The target is a BTB domain-containing protein from Zymoseptoria tritici.

Target sequence: MLGPNFLEGQEQDDHDSKQVMLPDDKPVAMEMMCNIIQHRNGNLPPRPTAMEIYDLAIAADKYDCVMATSLAARAWMQLDSVSNAHDLGLFMLAAYIYAFPEIFFQVTARLVLSYNGSYQTLDNIPGFMEHFGWEVMLCLEEKRSLHAPMVVTGQLNR

Starting minibinder: MTIEELKGYRKYLKEELQEMFEKEKNNKDSKELKKLAKEAIKELDKVEKLFDELDEDIDEDDIEEIKEKAETILGKALMAYIKINN

Backbone model:
Amino acid sequence: MLGPNFLEGQEQDDHDSKQVMLPDDKPVAMEMMCNIIQHRNGNLPPRPTAMEIYDLAIAADKYDCVMATSLAARAWMQLDSVSNAHDLGLFMLAAYIYAFPEIFFQVTARLVLSYNGSYQTLDNIPGFMEHFGWEVMLCLEEKRSLHAPMVVTGQLNR
Amino acid sequence: MTIEELKGYRKYLKEELQEMFEKEKNNKDSKELKKLAKEAIKELDKVEKLFDELDEDIDEDDIEEIKEKAETILGKALMAYIKINN
């Protein structure tokens, strides 16, 4: 995919404590991750966006800091603060990475029961198809379709 | 989610995991996937027992506690299902 990654090797030799940042890393996510690990709570944002929480999850997974950032991430994932499919999809992926099963279930249930728009916006989330695949997407559509037919006919039964 | 919706979700997910296990039953290269599916099915059976504890006299706080336990177990089983399909 990318060419050789020799650039990062040259930046590490100054001292042992310096953390190397790669070209694909998101600076805000790396800063949040480092502040959490260094217990610098005053430097943490009080209400990160769903995208910032997602970017943190990606960075934490990449650098093996999922456990170290887990309590902050859980505290920030307030489902009351998100309502659109894009932000729900960001929380779905972040909860999957962090292994927060209750949050993960609640987000998927919200997408099935409460969201009536197109799930196409989920395809725009980086990594969504890599982690979940077409089978999960079809499962969400199938469960939503089971709820929709009752509105059309007015009959029905269950 | 209501209790009836949670029951339907448990049944659906268990059926999917059982079908995946049967498709891989004789495949020796899928030993870890089959173990994960069997463990997820076992957890989903625990959810059914939680729902069997409900009766007319149970109060609303206890109902919410059972729903939270069920949602956590369902989330674990769903995450296992996704790992099997990756």

All structures and outcomes here were computed rather than measured, so every statement about binding is a prediction from a modeled interface.

## Round 1: Y12W

The binder's Y12, in helix 1, rested against target C139 and K143. With Y12W in place, the binder was predicted to roughly match the template (the best design so far, here the starting one). Tryptophan kept C139 but lost K143, so the larger ring apparently found no extra surface to use. The template stayed as it was.

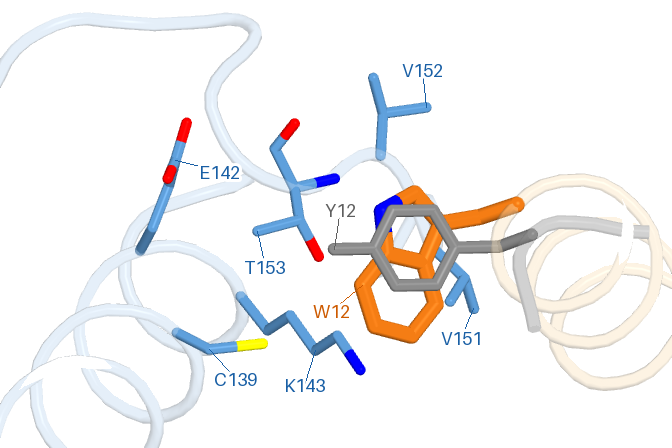
Y12W near target C139, E142 and K143, with the old side chain in gray, the new one in orange and target residues in blue. In every panel, a dashed line is a polar contact in that particular model; the discussion ignores those that don't recur across predictions.

## Round 2: Y9L and I82W

Binder Y9, in helix 1, touched target F105 and K143, while I82, in helix 3, sat among target Y96, F104, F132 and V136. Together, Y9L and I82W yielded a binder predicted to grip about as firmly as the template. Leucine kept only F105, and tryptophan added target M92 to the existing contacts. A loss at one site may have offset a gain at the other, or both may have mattered little. Neither was kept.

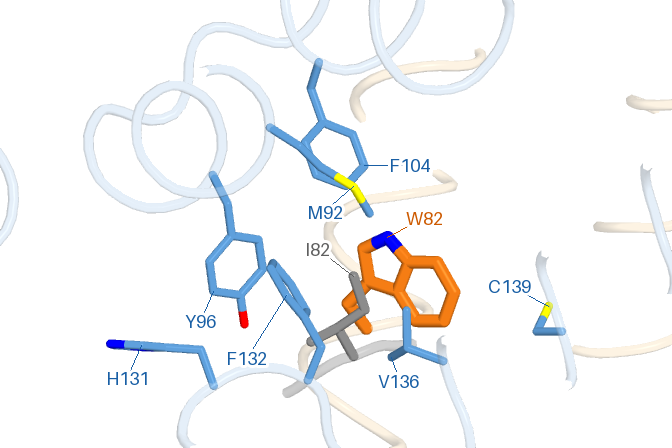
I82W among target M92, Y96, F104, F132 and V136.

## Round 3: Y9F

This substitution removed just the hydroxyl from binder Y9, the neighbor of target F105 and K143. Y9F made for a better predicted binder. Phenylalanine held both contacts and also reached target A109, V112 and L113. A hydroxyl is costly to bury without a hydrogen-bond partner, so the plain ring probably settled more easily into this nonpolar patch. The variant became the template.

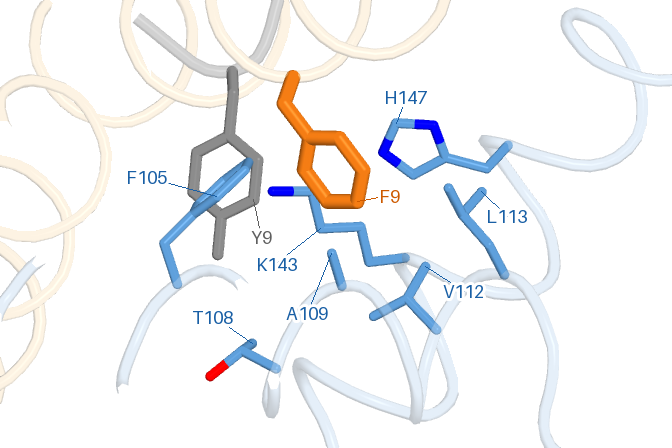
Y9F with target F105, A109, V112, L113 and K143.

## Round 4: T72Y and M79H

In binder helix 3, T72 grazed target P101 and E102, and M79 nestled against target Y96, A99, P101 and F104. The modeled grip of the T72Y/M79H variant was far looser than the template's.

Tyrosine made fuller contact with P101 and E102. Histidine hydrogen-bonded to the Y96 backbone and stayed against Y96, A99 and F104, but lost P101. A rigid, polar ring plausibly suited this hydrophobic site less than flexible methionine did, although the tyrosine could share the blame. Both were dropped.

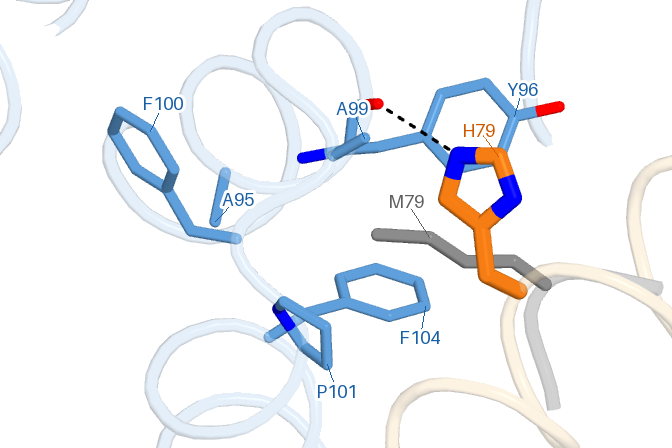
M79H beside target Y96, A99, P101 and F104.

## Round 5: E71K and M79Q

Binder E71, in helix 3, lay against target F105 and Q106 and hydrogen-bonded to the latter, while M79 occupied the site around Y96 and F104. Put simply, E71K with M79Q was predicted to make the binder stick far less tightly. The complex could not be modeled reliably, leaving no new contacts to read. Reversing the charge may have cost the Q106 hydrogen bond, and glutamine would have put an amide among nonpolar groups. The template stood.

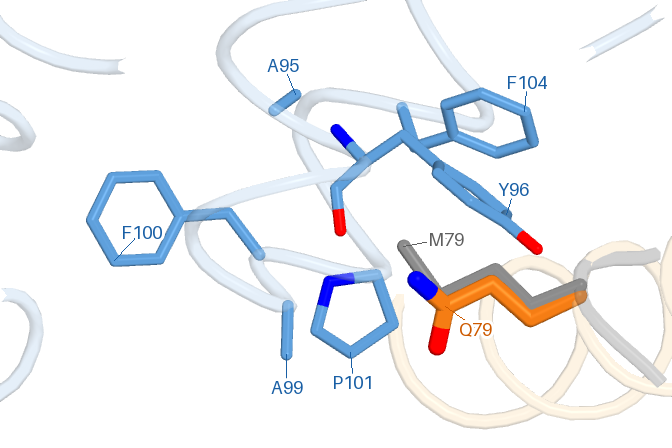
M79Q near target Y96, P101 and F104, with the variant laid onto the earlier design's pose.

## Round 6: R10K and Y12F

In binder helix 1, R10 had no consistent partner on the target, and Y12 now touched target K143 and L146. The predicted effect of R10K and Y12F on binding was about neutral. Lysine also stayed clear of the target, phenylalanine met C139 and K143, and binder N85 picked up target E135. This looked like an exchange of comparable contacts, and the pair was not adopted.

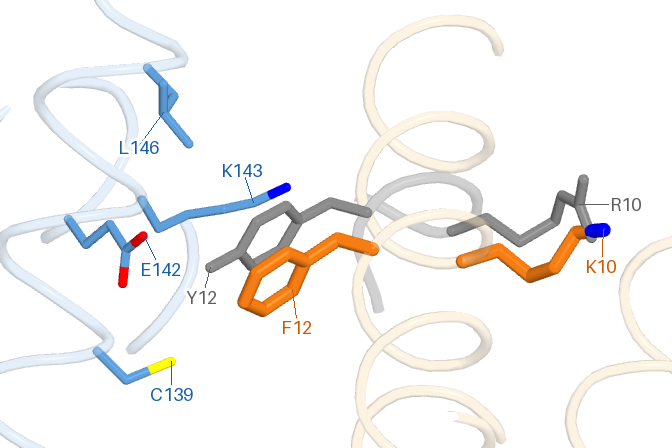
The Y12F and R10K variant near target C139, E142, K143 and L146.

## Round 7: Y12F and N86H

Y12F returned, again replacing the tyrosine beside target K143 and L146. It came with N86H at the binder's C-terminus, where asparagine had only brushed target H131. With both in place, the binder was predicted to outperform the template.

F12 lay against target C139, L140 and K143, a reasonable setting for a nonpolar ring, while H86 made no lasting contact. Since Y12F had brought no gain alongside R10K, the contacts did not settle which substitution helped. Both entered the template.

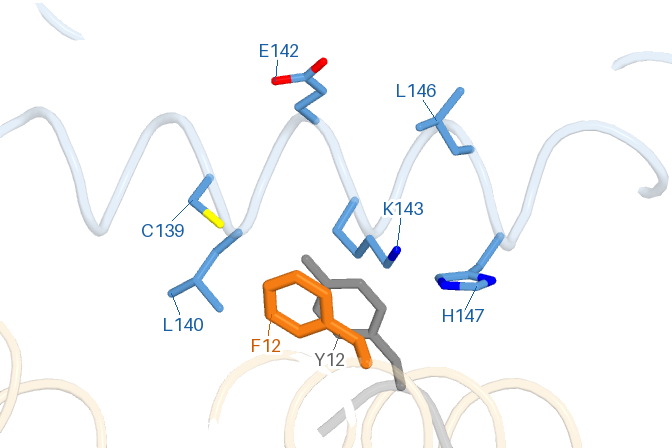
Y12F against target C139, L140 and K143.

## Round 8: F9Q and E16Q

Binder F9 covered target F105, A109 and V112, and E16, further along helix 1, skimmed target C139. F9Q and E16Q yielded a binder expected to grip far less firmly than the template.

Q9 left the nonpolar patch and hydrogen-bonded to target K143 and H147, while Q16 lightly touched E142. Binder F12 and Y81 gained contacts, and E71 lost its packing with target Q106. Exposed hydrogen bonds compete with water and probably could not replace a buried ring, though F9Q was not tested alone. Neither was retained.

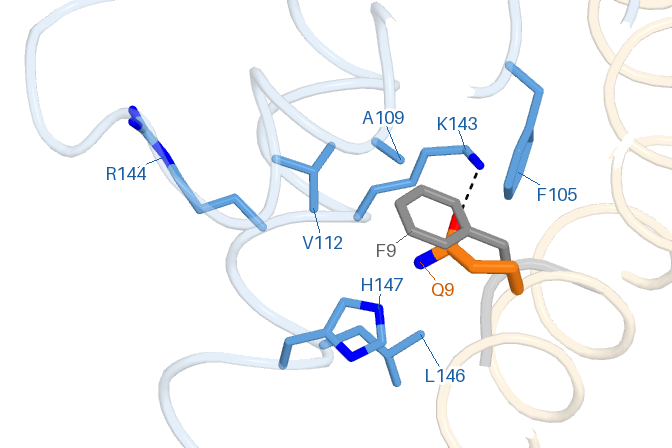
F9Q with target F105, A109, V112, K143 and H147.

## Round 9: L6I and T72V

Binder L6, in helix 1, leaned on target F105, and T72 sat at the fringe of target P101 and E102. L6I and T72V made for an essentially unchanged predicted binder. Isoleucine lost steady contact with F105, and valine remained as peripheral as threonine, suggesting that neither position carried much of the load. The template was left alone.

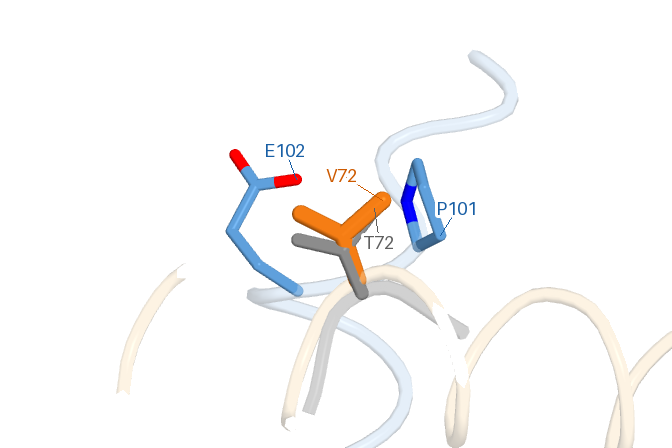
T72V next to target P101 and E102.

## Round 10: L6W

Here binder L6, beside target F105, gave way to a much larger side chain. The L6W variant's predicted grip was looser than before, and it was discarded.

Tryptophan found no stable partner, and the binder shifted on the target. Binder M1 lost target F105 and A109, and E71 lost packing with Q106, while L13 reached F105 and E16 formed a salt bridge with K143. Because isoleucine had lost the F105 contact without apparent harm, the likelier problem was bulk disturbing the fit.

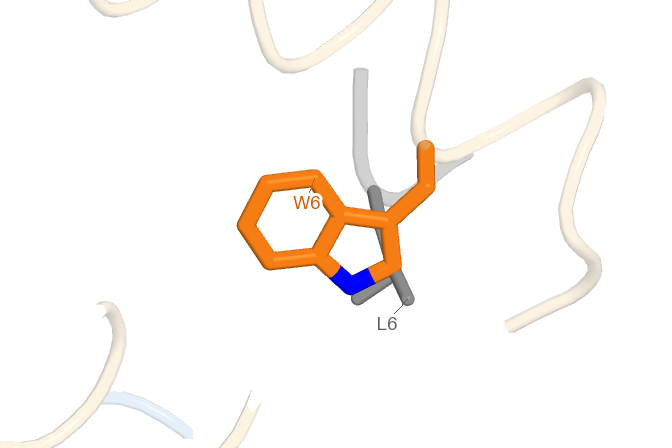
L6W, with the old binder laid onto the new pose and no target residue close enough to be drawn.

## Round 11: E5W

Binder E5, early in helix 1, made only glancing contact with target L113. E5W was predicted to make the binder stick less tightly. Tryptophan did spread across target F105, A109, V112 and L113, but binder F9 lost A109 and E71 lost packing with Q106. The new ring seemed to compete for surface that F9 already used well, so E5 stayed.

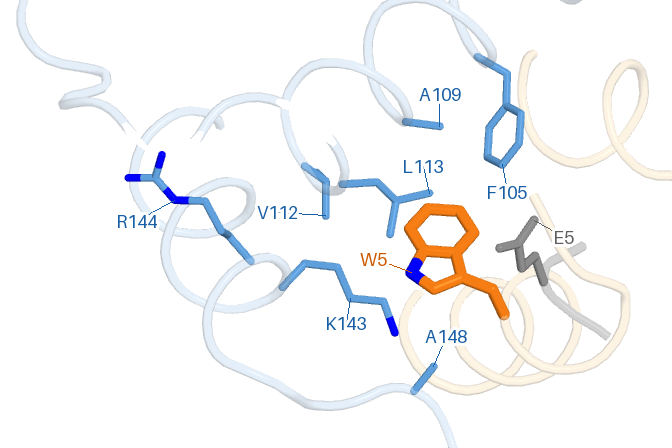
E5W against target F105, A109, V112 and L113.

## Round 12: F9V and L74I

Binder F9 and L74 approached target F105 from helices 1 and 3 respectively, with F9 also touching A109 and V112. The computed effect of F9V and L74I on binding was strongly negative, and no dependable binding arrangement emerged. Valine has much less reach than phenylalanine, and both new residues branch near the backbone, which helices tend to disfavor. Either could have spoiled the fit around F105, and both were rejected.

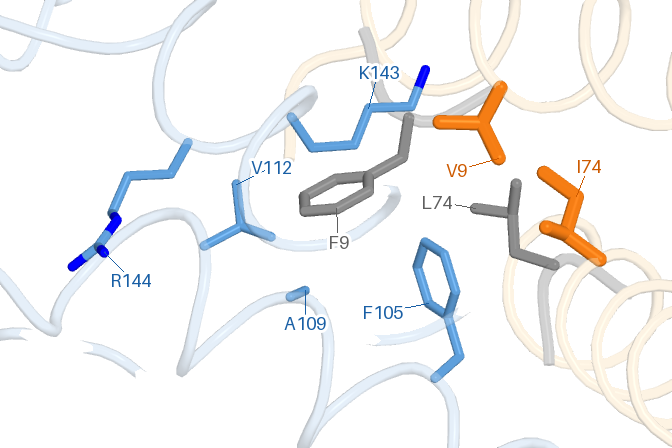
The F9V and L74I variant near target F105, A109 and V112.

## Round 13: L74V and M79V

These substitutions shortened binder L74, which touched target F105, and M79, which reached target Y96, A99, P101 and F104. With L74V and M79V in place, the binder was predicted to underperform the template by a wide margin. Its placement was too uncertain to assign contacts. Valine is still hydrophobic, so length or shape probably mattered at one or both sites. The template was unchanged.

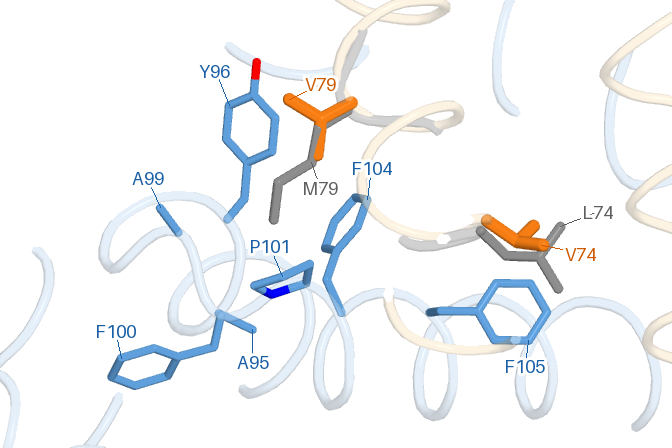
M79V and L74V near target Y96, P101, F104 and F105, with the variant laid onto the earlier design's pose.

## Round 14: K11R

Binder K11, in helix 1, only just reached target H147. K11R yielded a binder predicted to grip about as firmly as the template. Arginine kept the positive charge and had no regular target contact, as would fit a mostly exposed position. Binder E71 lost packing with target Q106 here too, so that loss alone seemed a poor explanation for earlier declines. K11 was kept.

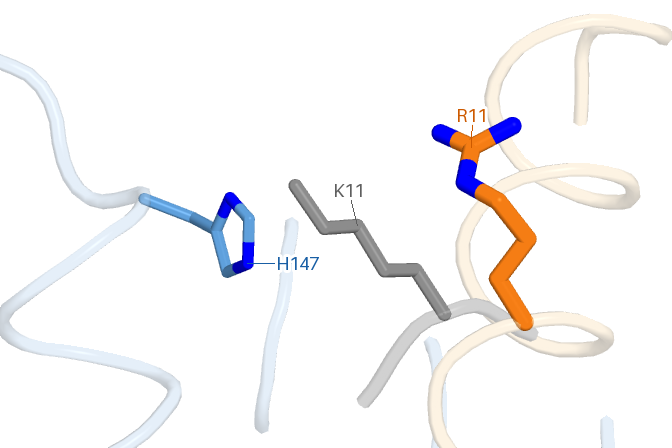
K11R near target H147.

## Round 15: F9L and F12Y

Binder F9 sat on target F105, A109 and V112, and F12 on target C139, L140 and K143. F9L and F12Y made for a much worse predicted binder, and neither was carried forward.

The binder moved, leaving L9 with only F105 and Y12 just skirting C139 and E142. Leucine at 9 had been tolerated in round 2, but with I82W and against a template that still had Y9. This time the variant gave up both phenylalanines, which probably unseated helix 1.

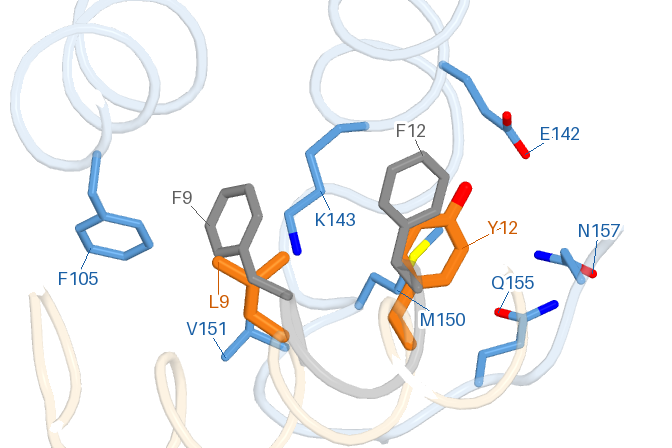
The F9L and F12Y variant near target F105, E142 and K143.

## Round 16: L74K and K76A

In binder helix 3, L74 touched target F105 and K76 lay along target P101. The L74K/K76A variant's expected grip was far looser than before, and modeling gave no trustworthy complex. Lysine would have brought a charge to a hydrophobic contact, while alanine removed the carbon chain that had met the proline. Their separate effects were unknown, and the template kept both original residues.

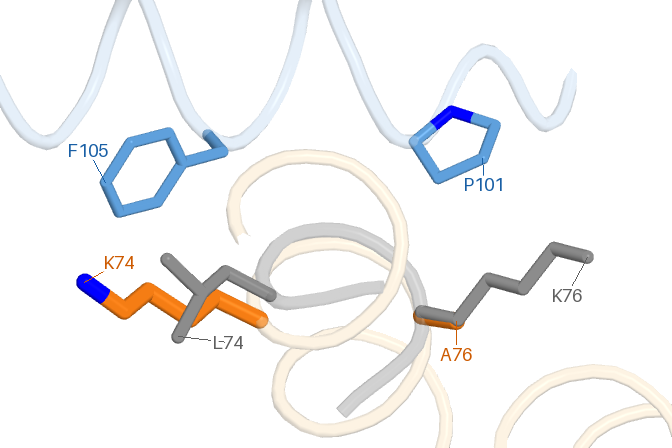
L74K and K76A near target P101 and F105.

## Round 17: L33K and I82V

Binder L33, in helix 2, had no persistent target contact, while I82 sat among target Y96, F104, F132 and V136. Put simply, L33K with I82V was predicted to make the binder stick more tightly.

K33 stayed off the interface, and V82 kept all of isoleucine's partners. Binder F12 gained target E142 and Y81 gained C139. E71 moved away from the like-charged target E102, although E16 came near another negative charge, E142. Valine may have let the helices settle better, but the site had also accepted tryptophan, and L33K could have acted through the binder's fold. Both were kept.

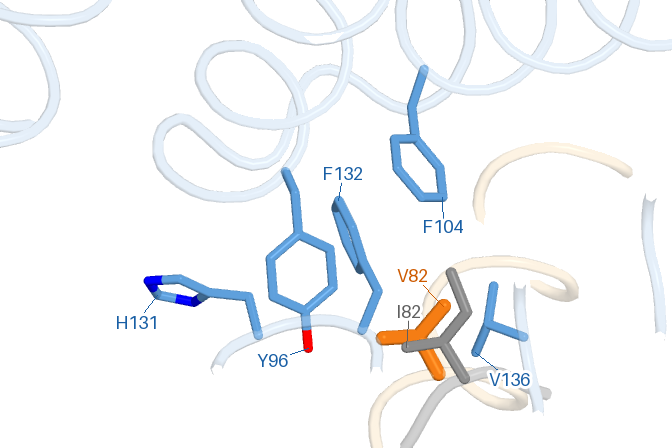
I82V among target Y96, F104, F132 and V136.

## What the predictions favor

The best design was the round 17 variant, carrying Y9F, Y12F, L33K, I82V and N86H. It was predicted to bind far better than the starting design, with a confidently modeled interface.

Final sequence: MTIEELKGFRKFLKEELQEMFEKEKNNKDSKEKKKLAKEAIKELDKVEKLFDELDEDIDEDDIEEIKEKAETILGKALMAYVKINH

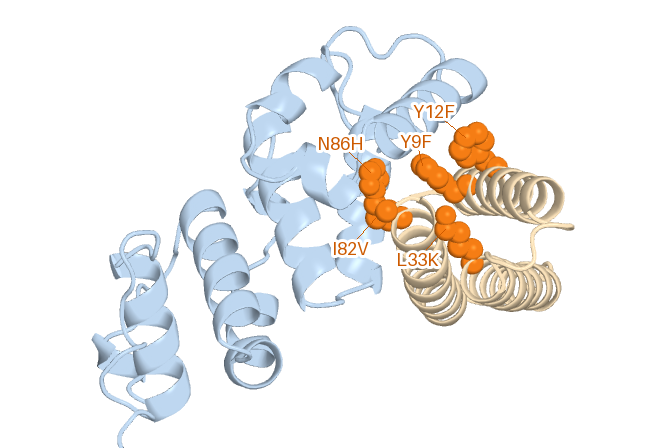
The whole final complex, with the target in pale blue, the binder in pale orange and side chains that differ from the start as orange spheres.

The predictions favored a largely hydrophobic face built from binder helices 1 and 3. The clearest preference was for phenylalanine at position 9, against target F105, A109, V112, L113 and K143, since Y9F was the only substitution to improve the model on its own. Position 12 suited an aromatic ring near target C139 and K143, with weaker evidence for phenylalanine in particular.

In helix 3, the models favored keeping leucine at 74 against target F105 and methionine at 79 against Y96, A99, F100, P101 and F104. Every variant altering either fared far worse, though always with a second substitution present. Position 82 took nonpolar side chains of quite different sizes, with valine in the best design. Around these, binder L78 touched target F104 and T108, E71 hydrogen-bonded to Q106, K76 lay along P101, and H86 ended up against F132 and G133.

The predictions argued against tryptophan at binder positions 5 and 6, and against polar or short branched side chains at 9, 74 and 79. Extra contacts and hydrogen bonds appeared in several poorer variants, so the better guide was whether the central nonpolar side chains stayed seated on the target.